Engineer: What surface does this antibody Fv cover on large ribosomal subunit protein uL10, from a Gemmatimonadota bacterium?

Target: MTREEKQAFVAEMRDRLSRTEAIFLTDFTGLNVQAMTSLRREVKKVDGEFLVVKNRLLRRAMAETEMPDVSSYLTGPTGVVFTDESVVGAARVVVDFAKENDDRPVFKVGVLETNVLEPEDIVRVSRLPSREELLSEIAGALGGPTSALVAALTGKTQEMAGLIDALRETLESQGSGS

Starting design: VH: QVQLQESGPGLVAPSQSLSITCTVSGFSLIEYGVNWVRQPPGKGLEWLGMIGILGNTYYNSALKSRLSISKDNSKSQVFLKMNSLHTDDTARYYCARRSKKVLRYWGQGTTVTVSS VL: DIVLTQSPASLSASVGETVTITCRASGNINNLLAWYQQKQGKSPQLLVYYASNLADGVPSRFSGSGSGTQYSLKINSLQPDDFGSYYCQHFRSYSTFGGGTKLEIK

Co-folded model of the target and the binder:
Amino acid sequence: MTREEKQAFVAEMRDRLSRTEAIFLTDFTGLNVQAMTSLRREVKKVDGEFLVVKNRLLRRAMAETEMPDVSSYLTGPTGVVFTDESVVGAARVVVDFAKENDDRPVFKVGVLETNVLEPEDIVRVSRLPSREELLSEIAGALGGPTSALVAALTGKTQEMAGLIDALRETLESQGSGS
Amino acid sequence: QVQLQESGPGLVAPSQSLSITCTVSGFSLIEYGVNWVRQPPGKGLEWLGMIGILGNTYYNSALKSRLSISKDNSKSQVFLKMNSLHTDDTARYYCARRSKKVLRYWGQGTTVTVSS
Amino acid sequence: DIVLTQSPASLSASVGETVTITCRASGNINNLLAWYQQKQGKSPQLLVYYASNLADGVPSRFSGSGSGTQYSLKINSLQPDDFGSYYCQHFRSYSTFGGGTKLEIK
């Protein structure tokens, strides 16, 4: 890339980073062209975007945003997942894709709003139930005994509380440094 | 179809606390954050704060000491609490869904009057 | 904290005219600016996001522009339904609104 092309890329990337609700940085080593094409398609289905970026250009673009500094995670090949609407859906797509592709891509780090998410936090986000899943479980329980309805609602509430508690603990450890 | 509806006390005395509930439908609170905005009579919009999908909260710095935003994802409800009310807190209070960082869907608002 | 200054505070115009409303930010906001319309007694409605993108269902006679600290909303060929109040908003996790512009029929 020429110097002018690099500058345009950094400006466009800064703009894209400023618009997104969250990003997930990934290592895509081991994915062939067909797998990469499939990953891009699956991410696009949830209104996300997957881009392969050079670490130096990404580092420069992120420095011009209000995102927390995650430059220490930028080692090796980097693919960025942008999510505008469904943060949970985008995380789930990548996690599910990795299960079918030799545990690739691997999360490096995520950024959600002003918070840094470690790979295990991103996996926990991917496990949060969707509105459709909650509604489907309630509908199924209405066709069964009352105890099944109570168990379904209690289980989802407890799962969400546990995931939220783990994420809150992570955020509290970051908040002391701001 | 996305809907938000605010429910509040209507009339509240000064120095007391305000509690408003935003009930949402057509989306999940783990998918989208919710903002609170108010509008005093005849005046402009004032952003109060937001609660994100993970339950983290962000507040208008001028009001931060008096505000608390929380939610119950399973009940599809977001709560605004404001302590130590003044007559200047008389306003129409809105909740709105955050989408791509902007407020695409708004409730109809609920009027709260702070008066003795 | 970013402060948004809208001008003018009020504006009178006739149907068919073109008007421009401005929003100045106290610091660079990198096009993270939205415009809302609020008609008397109604909730605000999104018009423009990211400085220049029209929201779904918004007529093309509305357009947003600007960068850095200076932003504008332009309304071509005013219609009777366009009269009301207009607000700019800077948006991240923390947010703020401009003071508003009241657009009245002349």
């Amino acid at each position: 890339m020429t110097r002018e092309e690099k500058q345009a890329f950094v400006a466009e990337m800064r703009d894209r980073l400023s618009r997104t609700e969250a990003i997930f940085l990934t290592d895509f080593t081991g994915l062939n062209v067909q797998a990469m094409t499939s990953l891009r398609r699956e991410v696009k289905k949830v209104d996300g975007e997957f881009l392969v970026v050079k670490n130096r250009l990404l580092r420069r673009a992120m420095a011009e945003t209000e995102m927390p500094d995650v430059s220490s995670y930028l080692t090796g090949p980097t693919g960025v997942v942008f999510t505008d609407e469904s943060v949970v859906g985008a995380a789930r797509v990548v996690v599910d894709f990795a299960k079918e592709n030799d545990d690739r891509p691997v999360f490096k780090v995520g950024v959600l709003e002003t918070n840094v998410l470690e790979p295990e936090d991103i996996v926990r986000v991917s496990r949060l139930p969707s509105r459709e899943e909650l509604l489907s479980e309630i509908a199924g329980a209405l066709g069964g005994p009352t105890s099944a309805l109570v168990a379904a609602l209690t289980g989802k509430t407890q799962e969400m509380a546990g995931l939220i508690d783990a994420l809150r603990e992570t955020l509290e450890s970051q908040g002391s440094g701001s | 179809q996305v809907q938000l509806q605010e429910s509040g006390p209507g009339l509240v005395a000064p120095s007391q606390s305000l509690s408003i509930t935003c009930t949402v439908s057509g989306f999940s609170l783990i998918e989208y954050g919710v903002n609170w905005v108010r509008q005093p009579p005849g005046k402009g919009l004032e952003w109060l704060g937001m609660i994100g999908i993970l339950g983290n909260t962000y507040y208008n710095s001028a009001l931060k000491s008096r505000l608390s935003i929380s939610k119950d994802n399973s009940k599809s409800q977001v709560f605004l609490k404001m302590n130590s009310l003044h007559t200047d807190d008389t306003a129409r209070y809105y909740c709105a869904r955050r989408s791509k960082k902007v407020l695409r869907y708004w409730g109809q608002g609920t009027t709260v009057t702070v008066s003795s | 904290d970013i402060v948004l200054t809208q001008s003018p505070a009020s504006l009178s115009a006739s149907v068919g005219e073109t008007v421009t409303i401005t929003c100045r930010a106290s610091g660079n906001i990198n096009n993270l600016l939205a415009w809302y319309q609020q008609k008397q007694g109604k909730s605000p409605q999104l018009l423009v996001y990211y400085a220049s993108n029209l929201a779904d269902g918004v007529p093309s006679r509305f357009s947003g522009s600007g960068s850095g600290t200076q932003y504008s909303l332009k309304i071509n060929s005013l219609q009777p339904d366009d009269f009301g109040s207009y607000y700019c908003q800077h948006f991240r996790s923390y947010s703020t609104f401009g003071g508003g512009t009241k657009l009245e029929i002349k």

Analyst: It covers a patch of helices, strands and loops where acidic target residues, including E21, E85 and E113, lie alongside hydrophobic ones such as V87, L112, M160 and L167. Every structure and binding outcome here is computed rather than measured. Binder residues carry VH or VL, and numbering runs sequentially along each chain.

Engineer: What happens with the swap VH S99R, in CDR-H3?

Analyst: The variant scores below the starting design. The serine hydrogen-bonds to target E85, whereas with arginine the complex has no reliable predicted arrangement. A positive charge near a glutamate sounds attractive, but this spot may suit a short side chain better.

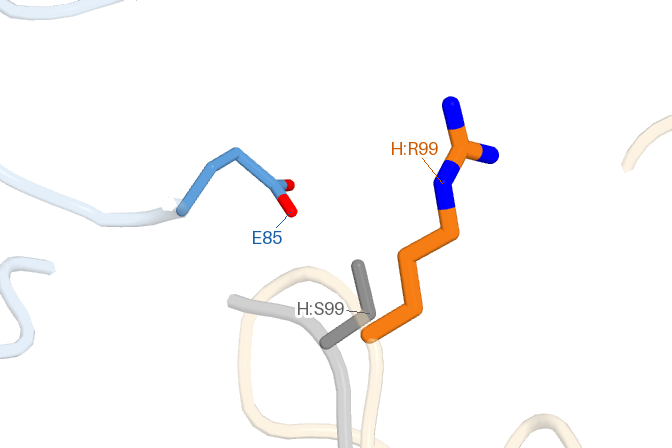
VH S99R is shown near target E85, with the old side chain in gray, the new one in orange and the target in blue. Here and below, any dashes link polar atoms that lie close in one sampled model; the text goes by what most predictions agree on, which may be fewer bonds.

Engineer: And next door, VH K100R?

Analyst: Predicted affinity is about unchanged, so the starting design remains the running best. Lysine rests against target E85, while arginine forms salt bridges with target D84 and E85. The new pairing brings no clear gain, perhaps because stripping water from the charges offsets their attraction.

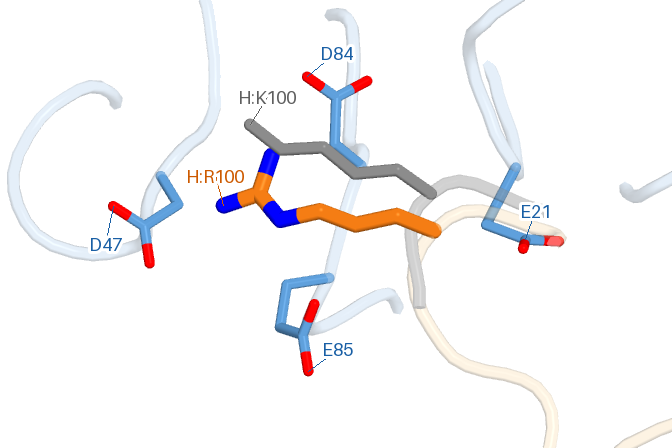
VH K100R appears with target E21, D47, D84 and E85.

Engineer: How does VL L32S, in CDR-L1, fare?

Analyst: It is a poorer predicted binder. Leucine lies against target S18, and the serine variant cannot be placed with confidence. Serine is much smaller and more polar, so lost packing is a plausible cause.

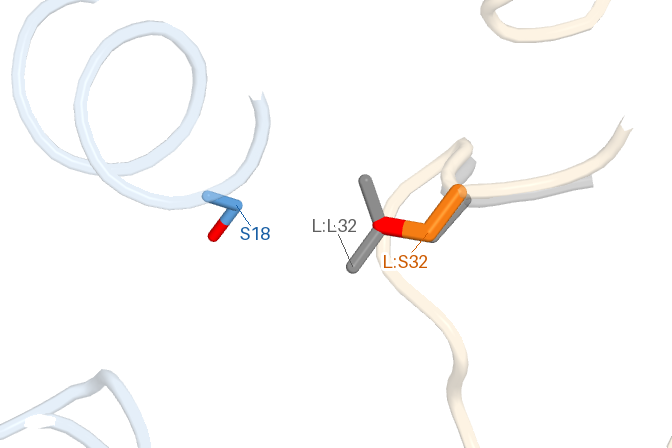
VL L32S is drawn beside target S18.

Engineer: What about VL S93I, in CDR-L3?

Analyst: Predicted affinity increases, and this variant becomes the running best. Serine only grazes target E113 and T114, but isoleucine settles against target E113. Glutamate has a nonpolar stem beneath its charged tip, which may give the larger side chain a useful surface to cover.

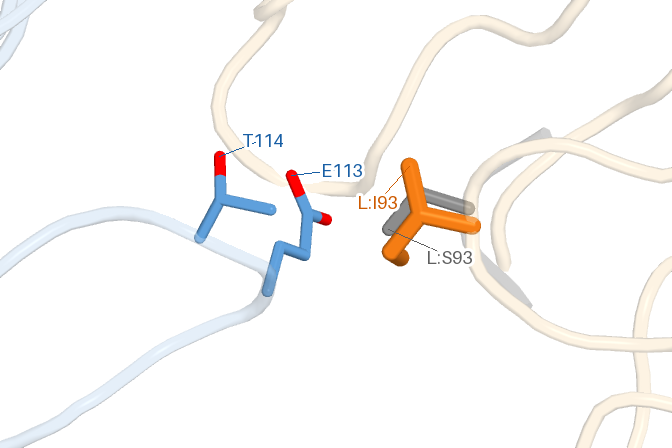
VL S93I is shown with target E113 and T114.

Engineer: With that carried forward, what does VH I53H do in CDR-H2?

Analyst: It scores far below the running best. Isoleucine makes a hydrophobic contact with target V87, and with histidine the binding mode becomes uncertain. A flat, polar ring is probably a poor substitute for branched hydrocarbon against a valine.

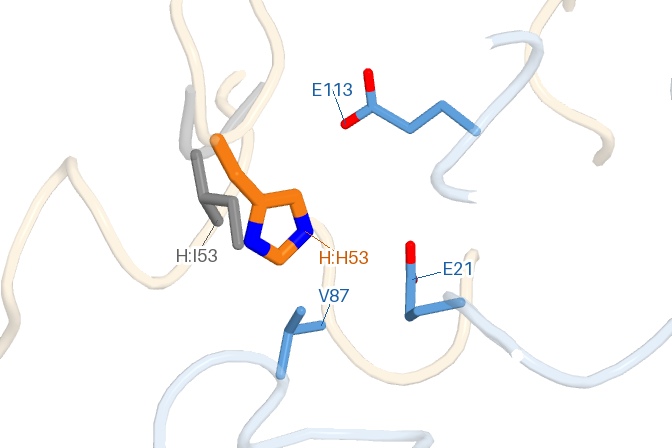
VH I53H appears with target E21, V87 and E113.

Engineer: Back in CDR-L3, how about VL I93H?

Analyst: Predicted affinity decreases sharply. Isoleucine sits against target E113, while the histidine variant yields no dependable structure to compare. Since histidine also exceeds the original serine in size, bulk alone seems insufficient here.

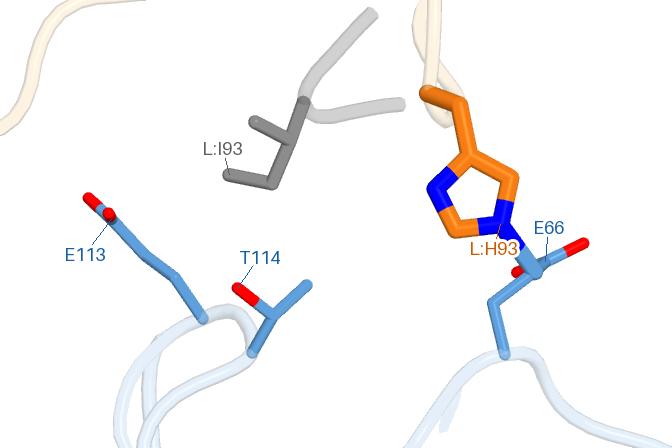
VL I93H is drawn with target E66, E113 and T114.

Engineer: What comes of VH K101H, in CDR-H3?

Analyst: The variant scores below the running best. Lysine hydrogen-bonds to the backbone of target S18 and T20 and lies along target R19, while its own backbone bonds to target E21. With histidine, the prediction settles on no trustworthy arrangement. Lysine's long, flexible chain can bring a positive charge to backbone oxygens at the end of a helix, and a shorter, mostly neutral ring probably cannot.

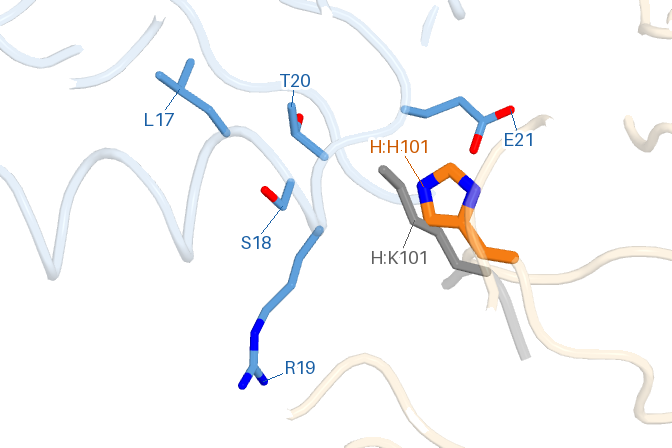
VH K101H is shown with target L17, S18, R19, T20 and E21.

Engineer: And VL I93L?

Analyst: That is a far poorer predicted binder, so isoleucine stays. Its contact with target E113 gives way to a complex too uncertain to interpret. Leucine matches isoleucine in size and is similarly hydrophobic, but branches one carbon farther from the backbone. Taken together with serine and histidine, this suggests that the position selects for shape.

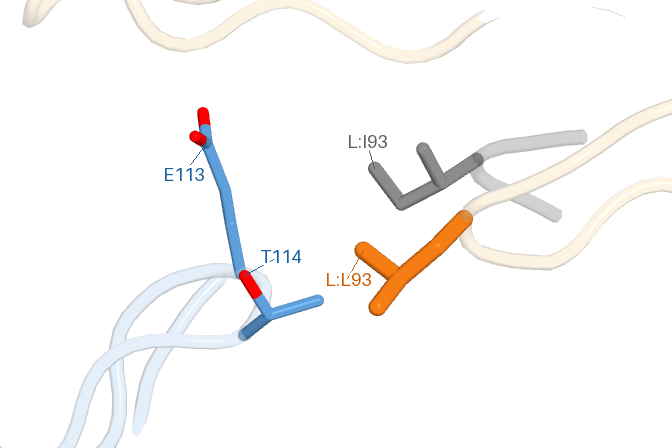
VL I93L appears beside target E113 and T114.

Engineer: Over in CDR-H1, what does VH I30T do?

Analyst: Predicted affinity increases greatly, and the swap joins VL S93I in the running best. Just before this swap, isoleucine only brushes target V88, L128, P129, L134 and M160. Threonine hydrogen-bonds to the backbone of target P129, and the binder shifts on the target. Threonine keeps a branch near the backbone but adds a hydroxyl, so a directed bond seems to be worth more here than loose hydrophobic contact. The repositioning may contribute too.

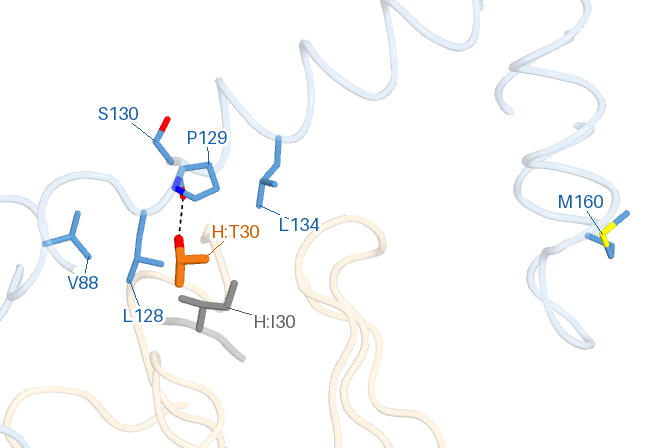
VH I30T is drawn with target V88, L128, P129, S130, L134 and M160.

Engineer: How does VH R98S, in CDR-H3, compare with that design?

Analyst: It is a poorer predicted binder. Arginine forms a salt bridge with target E21, whereas serine makes no lasting contact with the target. The binder also moves, and VL Y50 loses its hydrogen bond to the backbone of target R19. The long, charged side chain may therefore both pair with the acid and help hold neighboring loops in place.

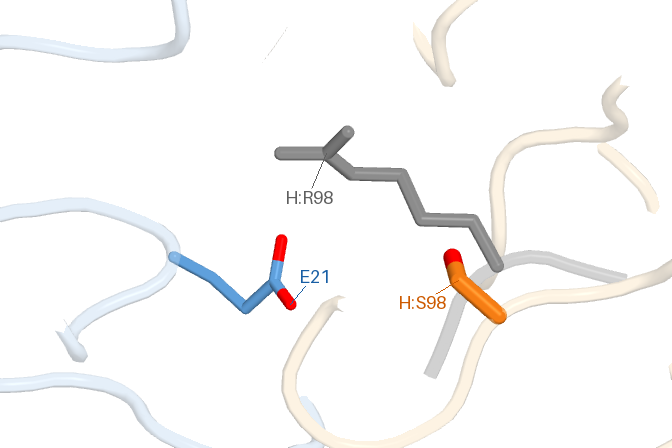
VH R98S is shown with target E21.

Engineer: What about VH Y32L, in CDR-H1?

Analyst: Predicted affinity decreases. Tyrosine both rests against target E85 and hydrogen-bonds to it. Leucine keeps the packing, with the binder somewhat repositioned, but has no hydroxyl to offer the carboxylate. That missing bond is a likely part of the cost.

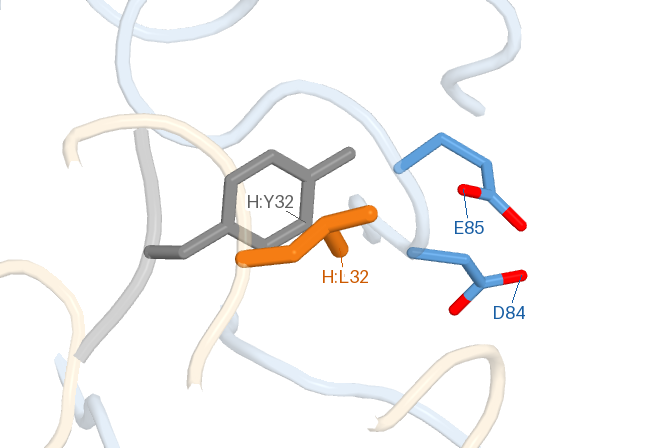
VH Y32L appears with target D84 and E85.

Engineer: VL R92D reverses a charge in CDR-L3. How does it fare?

Analyst: It scores above the running best and takes its place, keeping VL S93I and VH I30T. Arginine lies against target E66 and forms a salt bridge with it, while aspartate has no consistent partner on the target. Those contacts do not explain the gain. The binder does shift, so releasing that pairing might let the rest of the interface sit better, but this is only a guess.

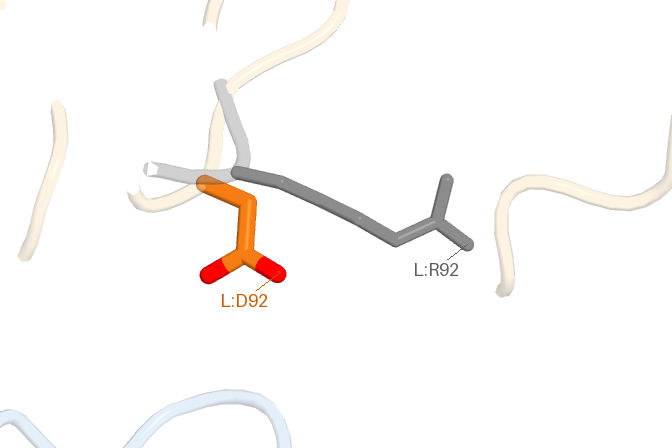
VL R92D is shown with the old binder laid onto the new pose, and no target residue is near enough to draw.

Engineer: Building on that, what happens with VH K100Y?

Analyst: This variant is a poorer predicted binder. In the running best, lysine rests against target D84. Tyrosine touches both target D84 and E85, and the binder moves. Since arginine is tolerated here and tyrosine is less favorable, a flexible, positive side chain may matter more beside these acids than added contact.

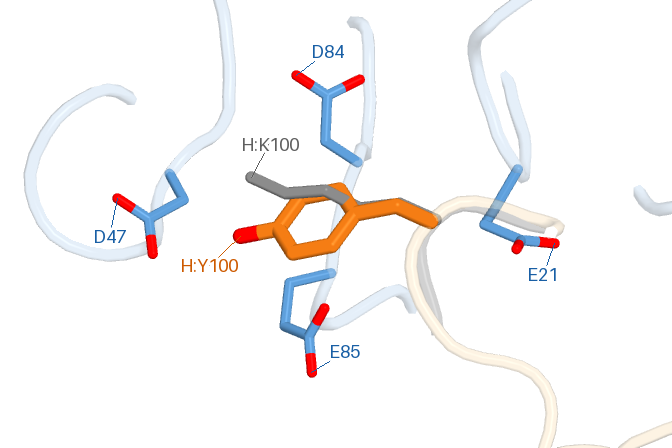
VH K100Y is drawn with target E21, D47, D84 and E85.

Engineer: And VH L54I, in CDR-H2?

Analyst: It scores about level with the running best, which keeps its leucine. Leucine nestles against target L112, L167 and L171. Isoleucine retains only target L112 as the binder resettles. This hydrophobic patch seems less particular about branching than the site around VL I93, though the contacts do not show why the reduced packing costs so little.

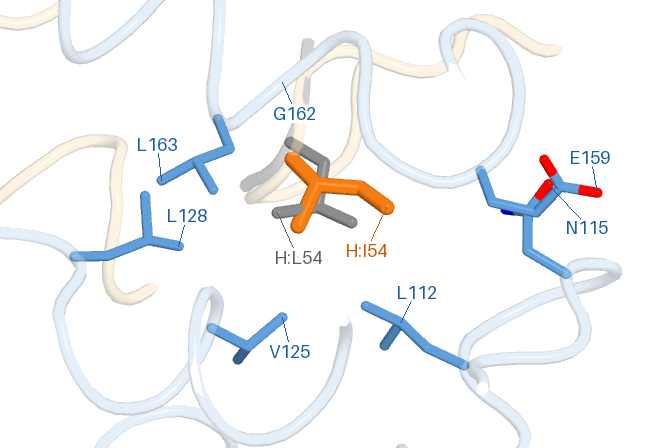
VH L54I appears with target L112, N115, V125, L128, E159, G162 and L163.

Engineer: What does VH S99R do when made in the current running best?

Analyst: Predicted affinity decreases, as it does in the starting design. This time the structure is interpretable: arginine replaces serine's hydrogen bond to target E85 with a salt bridge. Elsewhere, the backbone of VH I53 gains a hydrogen bond to target E113, but VH Y32 loses its packing against target E85. The large side chain may crowd a neighbor that shares the same glutamate, which would fit a preference for serine in both backgrounds.

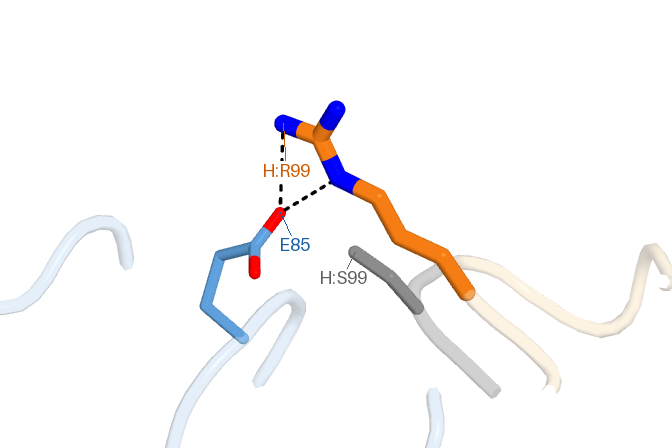
VH S99R is shown beside target E85.

Engineer: How about VH Y32R?

Analyst: It scores below the running best. Tyrosine packs against target E85 and hydrogen-bonds to it. Arginine keeps the packing, bonds to that residue's backbone and adds a salt bridge with it. However, the binder shifts and VH S99 loses its own hydrogen bond to target E85. With leucine also falling short, tyrosine seems to suit this position by supplying a polar contact while leaving its neighbor's intact.

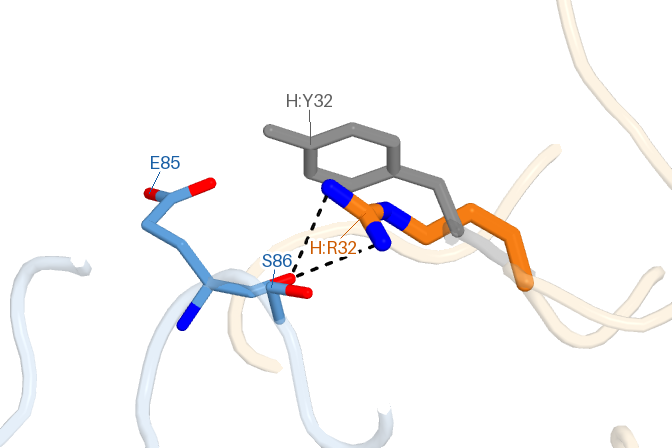
VH Y32R is drawn with target E85 and S86.

Engineer: Which design comes out best overall?

Analyst: The one carrying VH I30T, VL R92D and VL S93I. It is a far better predicted binder than the starting design, and its interface is modelled with confidence.

Final design: VH: QVQLQESGPGLVAPSQSLSITCTVSGFSLTEYGVNWVRQPPGKGLEWLGMIGILGNTYYNSALKSRLSISKDNSKSQVFLKMNSLHTDDTARYYCARRSKKVLRYWGQGTTVTVSS VL: DIVLTQSPASLSASVGETVTITCRASGNINNLLAWYQQKQGKSPQLLVYYASNLADGVPSRFSGSGSGTQYSLKINSLQPDDFGSYYCQHFDIYSTFGGGTKLEIK

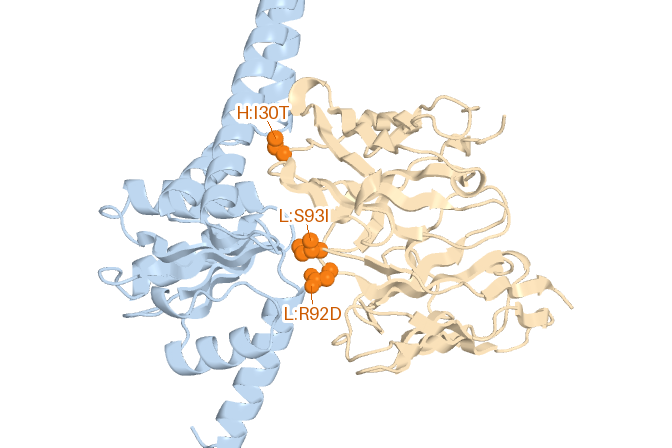
The whole final complex is shown with the target in pale blue, the binder in pale orange and the side chains that differ from the start as orange spheres.

Engineer: So what does this target want from a binder?

Analyst: At the acidic residues, the predictions favor polar side chains that fit together. Target E85 takes hydrogen bonds from VH Y32 and the small VH S99, plus a salt bridge from VH R97. Target E21 pairs with VH R98. Lysine or arginine suits VH position 100, near target D84, while VH K101 supplies the reach to the backbone around target S18. On that same stretch, VL L32 and VL Y50 cover target S18 and R19.

At the hydrophobic patch, they favor isoleucine at VH position 53, against target V87 and L112, and either leucine or isoleucine at VH position 54. Threonine at VH position 30 offers a hydroxyl to the backbone of target P129. At VL position 93, isoleucine is the best of the side chains tried against target E113. Aspartate is preferred to arginine at VL position 92, although it holds no stable contact.

The predictions argue against histidine at VH positions 53 and 101, histidine or leucine at VL position 93, tyrosine at VH position 100, leucine in place of VH Y32, and shrinking VH R98 or VL L32 to serine. They also discourage adding arginine around target E85 simply to match its charge, since a new salt bridge there can come at the expense of a neighbor's contact.